User: A lone histidine sits partway along a strand in the site I want to bind on a bacterial acyl-CoA thioesterase.

The target is: MPLFSATYPIRFSDVDRAGILYYPRFLHYFHCCFEDFFDRGLGIPYNHLLDVERIGFPTVHMEVDYLAPLRFGDKVEITLGVEKLGTKSVTWMYTGTTSRENKPVQCVRAVLVTACLDMDSFKGRELPMKYRDLFNGFLVPDSHRTGFYKPVKG

My starting minibinder, 78 residues long, is: GKIKIKVEKDEDGNIKTLKMLISTDDGLEISVQLERTRYDSGYIHDRPIVDVYVKNGFPEDLDAMIAKAVEEAMDILN

Predicted complex (target, then binder):
């Protein structure tokens, strides 16, 4: 199954005095992974999406489960897939894994729902067929779904 | 805008859930819920759930507003 992955070092600016990643900073890493998905996964620069095509993907629902702490000096591999393609929204699955003693440790699991936004009117719009087709290539099977989100149609 | 905060506690008086609702005059609502689990080891796990309801168009900086809302909710518990 083709999921997208990218690896990020935990930044000193993102940790507390004990050197532990401050949990809300995961939103930043998820967004970095989302941008990299467009740039590297789809081959579509994220700024082209916003500036030329005038399409945005604002977050309208988020559930995050923090499973293990991350420390300054750790690296997190963020894996991104699509759980559901709606008419005007996309449900994304994120997982984060770090390596401890050469073994993978899952440290975060999340579901994010983004609307598809017209960047000129700032109103929701249908997901264009181009992106529906591209995102369909990253759809996760039911066996990999998080089970967190029960979407409200919208 | 308005901010409403509600804290629910378990039978022992420990925080179980924090709910925060941010409302603006133009009909944007950001709901942040932190669900706290206490493990026998003493480890504490807070699970954020965020919902956004938009009536009159999306603000330009919605993801930043969400990040700030989650940070504020976490600060209340700490």
């Amino acid at each position: 199954m083709p999921l997208f992955s990218a690896t990020y070092p935990i930044r000193f600016s993102d940790v507390d005095r004990a050197g532990i990643l401050y949990y809300p900073r995961f939103l930043h890493y998820f967004h970095c992974c989302f941008e990299d998905f467009f740039d590297r996964g789809l081959g579509i620069p994220y700024n082209h999406l916003l500036d030329v095509e005038r399409i945005g993907f604002p977050t309208v629902h988020m559930e995050v489960d923090y499973l293990a702490p991350l420390r300054f000096g750790d690296k997190v591999e963020i894996t991104l897939g699509v759980e559901k393609l709606g008419t005007k929204s996309v449900t994304w699955m994120y997982t984060g894994t770090t390596s401890r003693e050469n073994k993978p440790v899952q440290c975060v699991r999340a579901v994010l729902v983004t609307a598809c936004l017209d960047m000129d009117s700032f109103k929701g719009r249908e997901l264009p067929m181009k992106y529906r087709d591209l995102f369909n290539g990253f759809l996760v099977p039911d066996s990999h779904r998080t089970g967190f989100y029960k979407p409200v149609k919208g | 805008g308005k901010i409403k905060i509600k804290v629910e506690k378990d039978e022992d008086g420990n925080i179980k859930t924090l709910k925060m609702l941010i409302s603006t005059d133009d009909g944007l609502e950001i709901s942040v819920q932190l669900e706290r689990t206490r493990y026998d080891s003493g480890y504490i796990h807070d699970r954020p759930i965020v919902d956004v309801y938009v009536k009159n168009g999306f603000p330009e900086d919605l993801d930043a507003m969400i990040a700030k809302a989650v940070e504020e909710a976490m600060d209340i518990l700490n």

How do they meet?

Advisor: That histidine is the target's H61, and the binder's fourth strand pairs with the strand carrying it. A binder loop reaches target F122, while the binder's helix covers target Y22, Y23 and P24. All structures and outcomes here come from computation, not experiment.

User: For binding, is the binder's D51→H + D63→Y variant an upgrade or a downgrade?

Advisor: A large predicted downgrade. In the starting design, our baseline, binder D51 hydrogen-bonds to target H61, and binder D63 to target T59. The variant has no reliable placement. Rings may fit poorly where the short aspartates sit, but their effects cannot be separated.

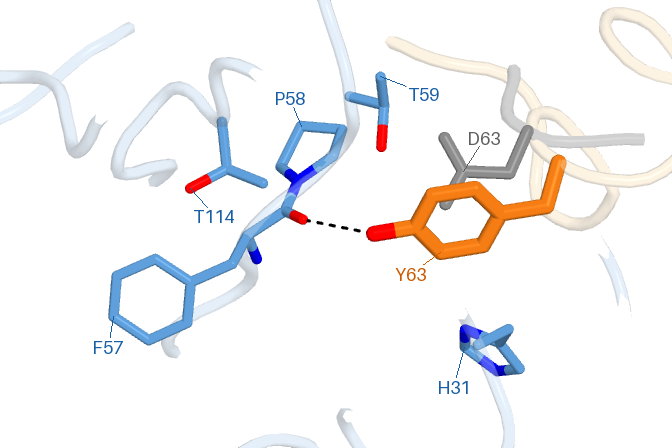
D63→Y near target P58 and T59, with the old side chain gray, the new one orange and target residues blue. Here and below, any dashes link polar atoms that lie close in one sampled model; the text goes by what most predictions agree on, which may be fewer bonds.

User: Is it true, as my colleague thinks, that L62→F + M74→R binds more poorly than the baseline?

Advisor: Yes, far more poorly in the prediction, with no convincing complex. On the binder's helix, L62 only grazes the target, while M74 rests on target Y23 and P24. Arginine plausibly brings unwelcome charge to those rings.

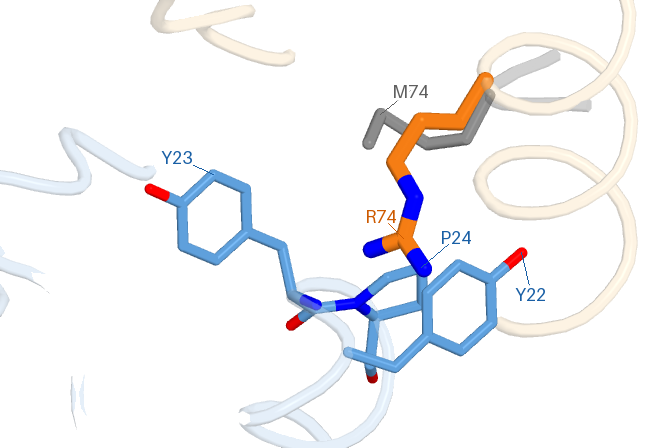
M74→R, overlaid on the earlier pose, beside target Y22, Y23 and P24.

User: Tell me what D51→I + D63→H + D75→L does to affinity.

Advisor: It sharply lowers predicted affinity, leaving the binding geometry uncertain. These aspartates hydrogen-bond to target H61, T59 and Y22, respectively. Isoleucine and leucine side chains cannot make such bonds, which may contribute.

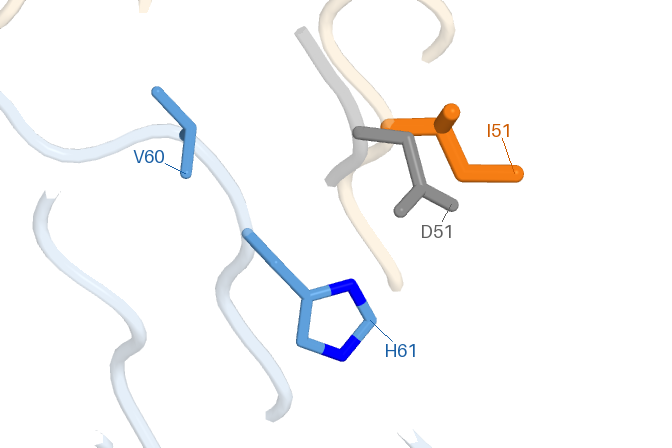
D51→I, overlaid on the earlier pose, near target V60 and H61.

User: If we make Y43→E + R47→L, do we lose affinity?

Advisor: Yes, predicted affinity falls steeply. On the pairing strand, binder Y43 hydrogen-bonds to target Y23, and binder R47 forms a salt bridge with target E63. No dependable pose emerges, perhaps because a more negative strand faces the target's acidic E63 and D65.

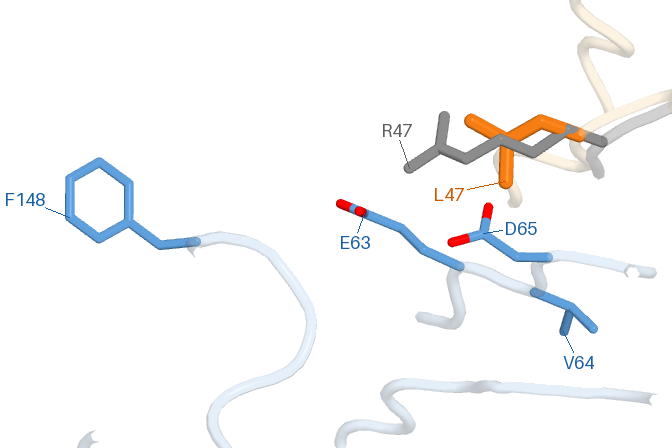
R47→L near target E63, V64 and D65.

User: Would you expect D63→N + I66→V + A67→S to help this binder engage?

Advisor: No, predicted engagement seems unaffected, so the baseline stays. In the binder's helix, N63 keeps the hydrogen bond to target T59's backbone but loses the one to its side chain. Binder V66, shorter than isoleucine, only brushes that threonine, and S67, like alanine, hardly reaches target L27. This stretch appears to tolerate modest changes.

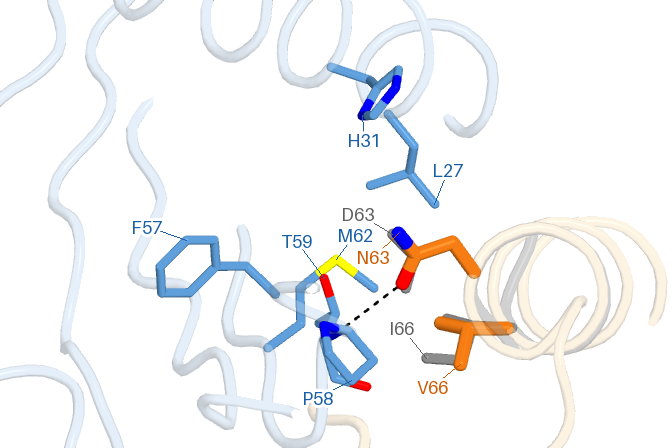
D63→N + I66→V near target T59 and M62.

User: Does R47→G + P48→R + L62→F improve binding, or is it a liability?

Advisor: It is a major predicted liability, with no credible pose. Glycine removes the salt bridge to target E63, and arginine replaces a proline nestled against target V64 and Y66. Together they may loosen the pairing strand, though the helix mutation could also matter.

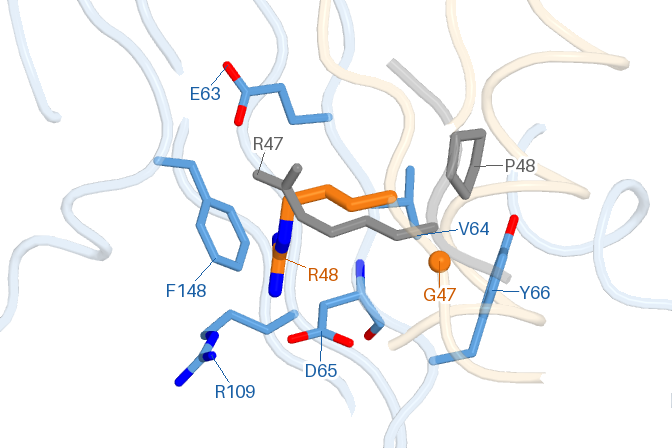
R47→G + P48→R, overlaid on the earlier pose, near target E63, V64 and Y66.

User: Is V52→L + E60→W an upgrade or a downgrade?

Advisor: A large computed downgrade. Binder V52 pairs with target V60, and E60 in the binder's loop leans on target F122. Both replacements add bulk, but without a trustworthy pose, crowding is only a guess.

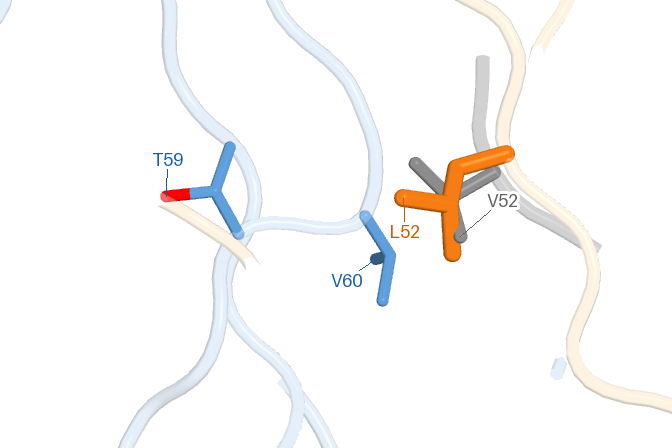
V52→L, overlaid on the earlier pose, beside target T59 and V60.

User: My colleague thinks R47→M + V70→L binds more poorly than the baseline. Is that so?

Advisor: Yes, predicted binding is much weaker, and the placement is unresolved. Methionine cannot keep the salt bridge to target E63, and leucine may overfill binder V70's space against target P24 and L27.

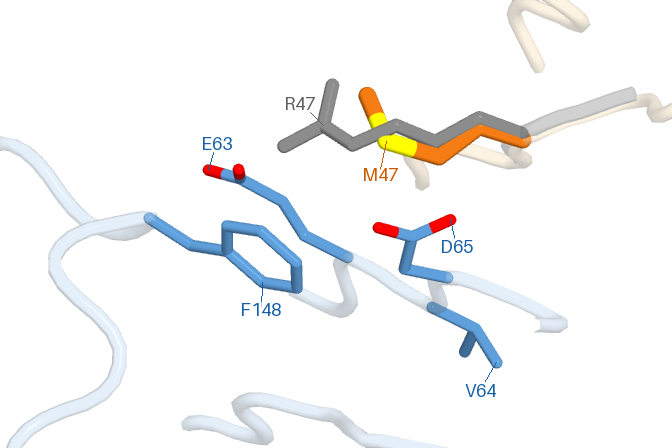
R47→M near target E63 and D65.

User: Tell me what E60→P + E71→F + M74→F does to affinity.

Advisor: It raises predicted affinity, and this variant becomes the baseline. Binder P60 keeps the loop's contact with target F122. On the binder's helix, F71 retains target Y22 and P24 and adds R25, while F74 still covers target Y23 and P24. Binder Y43 also gains packing against target Y23. Aromatic rings plausibly suit this tyrosine and proline surface, but no single mutation can claim the gain.

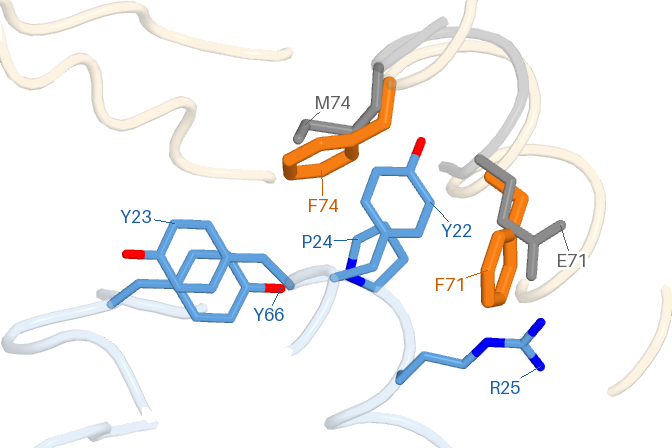
E71→F + M74→F against target Y22, Y23, P24 and R25.

User: If we make D40→Q + F58→V + A67→Y, do we lose affinity?

Advisor: Yes, modelled affinity falls. In the binder's loop, F58 touches target P58, V60, A115 and L117. Valine keeps the backbone bond to target F122 but loses V60 and A115, suggesting an underfilled hydrophobic patch. New packing of binder Y67 against target L27, and binder F74 against target Y66, does not compensate. Binder position 40 has no steady contact either way.

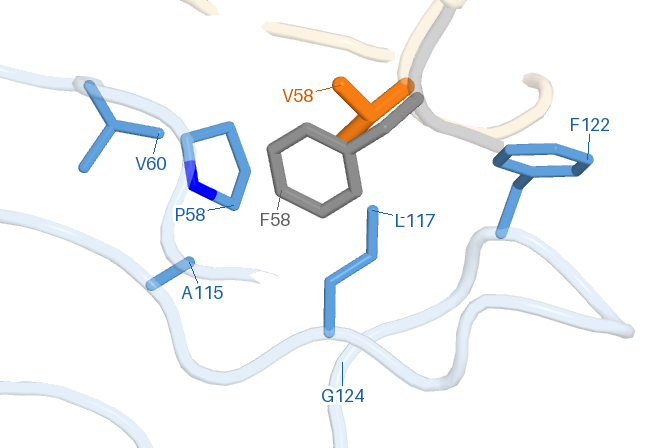
F58→V among target P58, V60, A115 and L117.

User: Would you expect I49→L + V50→F + G57→L to help engagement?

Advisor: No, it is predicted to hinder it severely, with no settled pose. Binder I49 lies against target E63, binder V50 makes backbone bonds with target H61 and M62, and binder G57 skims target F122. A bulky ring at position 50 might pry the paired strands apart.

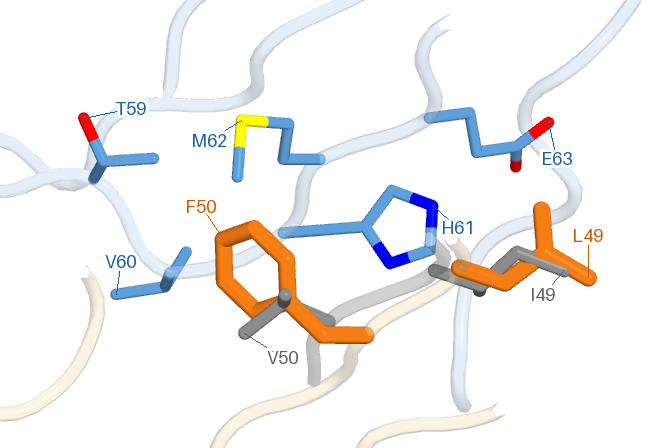
I49→L + V50→F along target H61, M62 and E63.

User: Does Y43→F + D51→L improve binding, or is it a liability?

Advisor: It is a serious liability in the prediction. Lacking the hydroxyl, binder F43 leaves target Y23 for target P69. Binder L51 touches target H61 but cannot hydrogen-bond to it. The histidine may prefer a polar partner like aspartate, though no trial so far changes D51 alone.

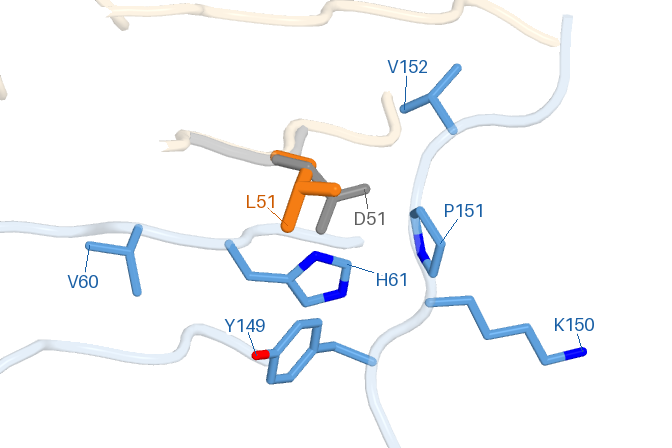
D51→L beside target V60 and H61.

User: Is I49→Q + V70→E an upgrade or a downgrade?

Advisor: A steep predicted downgrade. Binder Q49 keeps target E63 and adds H61, while binder E70 keeps target P24 but trades L27 for a hydrogen bond to target Y66. Binder D46 gains a backbone bond to that tyrosine as binder H45 loses its own, and binder Y43 lets go of target Y23. Burying a charge may cost more than the new bonds repay.

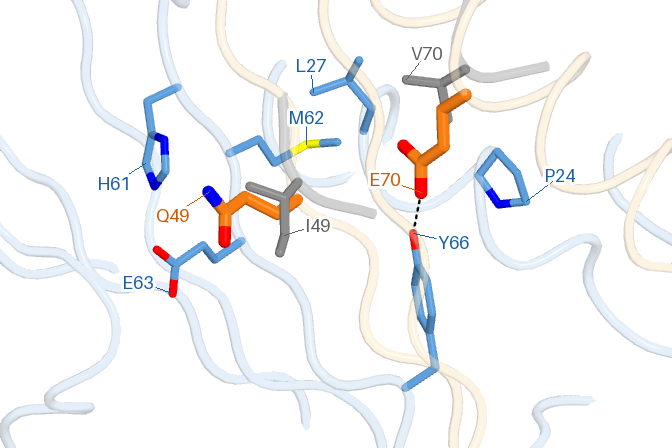
I49→Q + V70→E near target P24, L27, H61, E63 and Y66.

User: Does Q33→Y + P48→A bind more poorly than the baseline, as my colleague thinks?

Advisor: No, it is predicted to bind far more strongly, and becomes the baseline. Position 33, on the binder's third strand, has no steady target contact before or after. Binder A48 keeps the backbone bond to target V64 but gives up proline's packing against V64 and Y66. Binder Y43 moves from target Y23 to L67, and binder H45 swaps a hydrogen bond to target Y66 for one to D65. Removing proline may let the strand settle better, but the contacts do not clearly explain so large a gain.

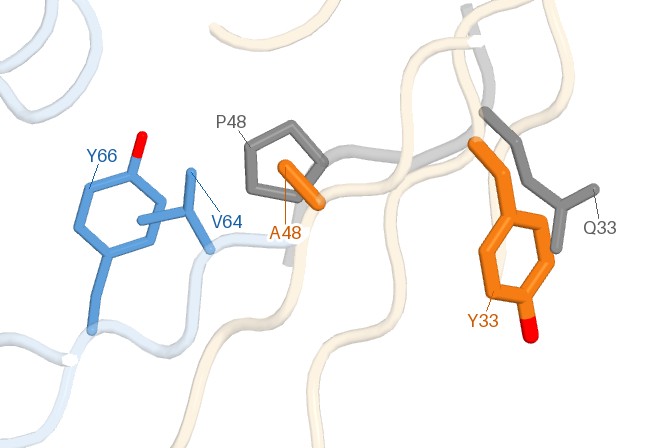
Q33→Y + P48→A, with target V64 and Y66.

User: Tell me what H45→M + V52→L + D75→M does to affinity.

Advisor: It greatly lowers computed affinity. Binder M45 touches target L67 instead of bonding to D65, and binder M75 loses the hydrogen bonds to target Y22. Binder R47's salt bridge to target E63 also goes, as does binder F71's contact with target R25. Binder L52 preserves the contacts with target V60, so the polar losses seem the likelier cause.

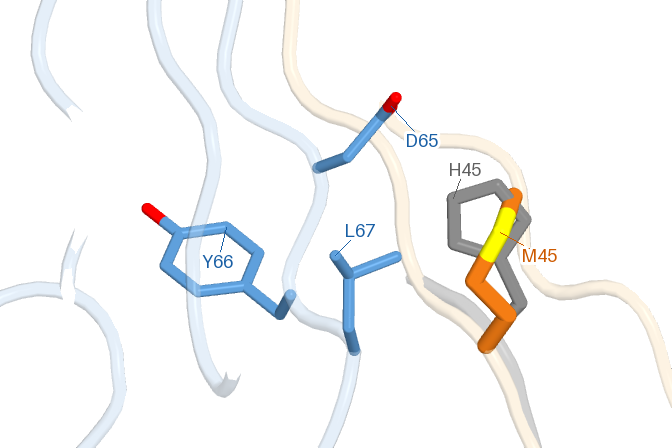
H45→M near target D65, Y66 and L67.

User: If we make V52→W + Y53→R + V70→F, do we lose affinity?

Advisor: Yes, predicted affinity drops heavily. Binder W52 keeps target V60 and adds T59 and M62, and binder F70 still meets target P24 and L27. However, binder R53 loses tyrosine's contact with target K153, and binder I66 comes off target T59. The larger rings may displace neighboring packing.

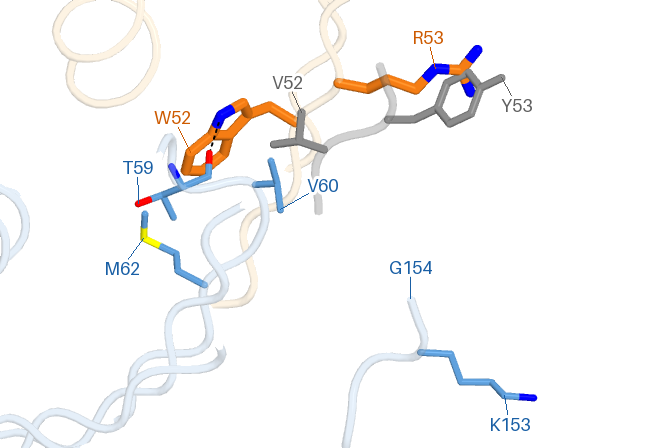
V52→W + Y53→R near target T59, V60, M62 and K153.

User: Would you expect A67→V + N78→M to help engagement?

Advisor: No, modelled engagement is about the same, and the baseline stands. Binder V67 and M78 turn glancing contacts into packing against target L27 and Y22, respectively. Extra contact there apparently adds little.

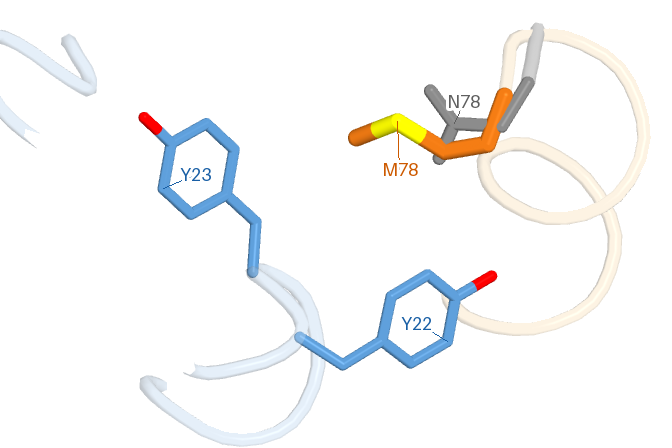
N78→M beside target Y22 and Y23.

User: Does D63→E + F71→T improve binding, or is it a liability?

Advisor: Neither; it is predicted to be neutral and is not carried forward. Binder E63 loses the bond to target T59, binder T71 keeps target P24 but drops Y22 and R25, and binder F58 slips off target A115. These contacts seem dispensable, which cautions against crediting F71 for the earlier gain.

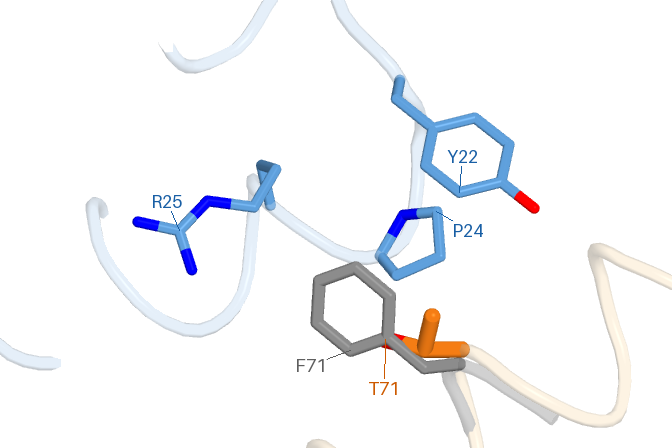
F71→T near target Y22, P24 and R25.

User: Which design is best overall?

Advisor: The one carrying Q33→Y + P48→A + E60→P + E71→F + M74→F, predicted to bind far better than the start, with a confidently modelled interface.

Its sequence is: GKIKIKVEKDEDGNIKTLKMLISTDDGLEISVYLERTRYDSGYIHDRAIVDVYVKNGFPPDLDAMIAKAVFEAFDILN

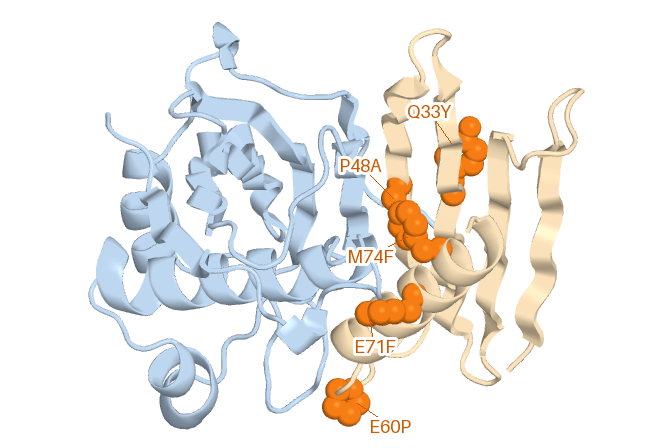
The final complex, with the target pale blue, the binder pale orange and side chains that differ from the start as orange spheres.

User: What does this target want from a binder?

Advisor: The predictions favor a strand whose backbone pairs with target V60 through Y66, with compact side chains at binder positions 48, 50 and 52. Along it, they favor polar partners: binder H45 and R47 for the target's acidic D65 and E63, and binder D51 for target H61.

They also favor a large hydrophobic ring at binder position 58. On the helix, valine at 70 and a nonpolar residue such as phenylalanine at 74 suit the patch around target P24, with binder D75 bonding to target Y22. Binder positions 63, 67 and 71 allow some variation.

Because the mutations come in groups, these preferences are inferences. The predictions disfavor stripping the strand's polar partners, crowding its center, shrinking binder F58, or putting bulk or charge at binder position 70.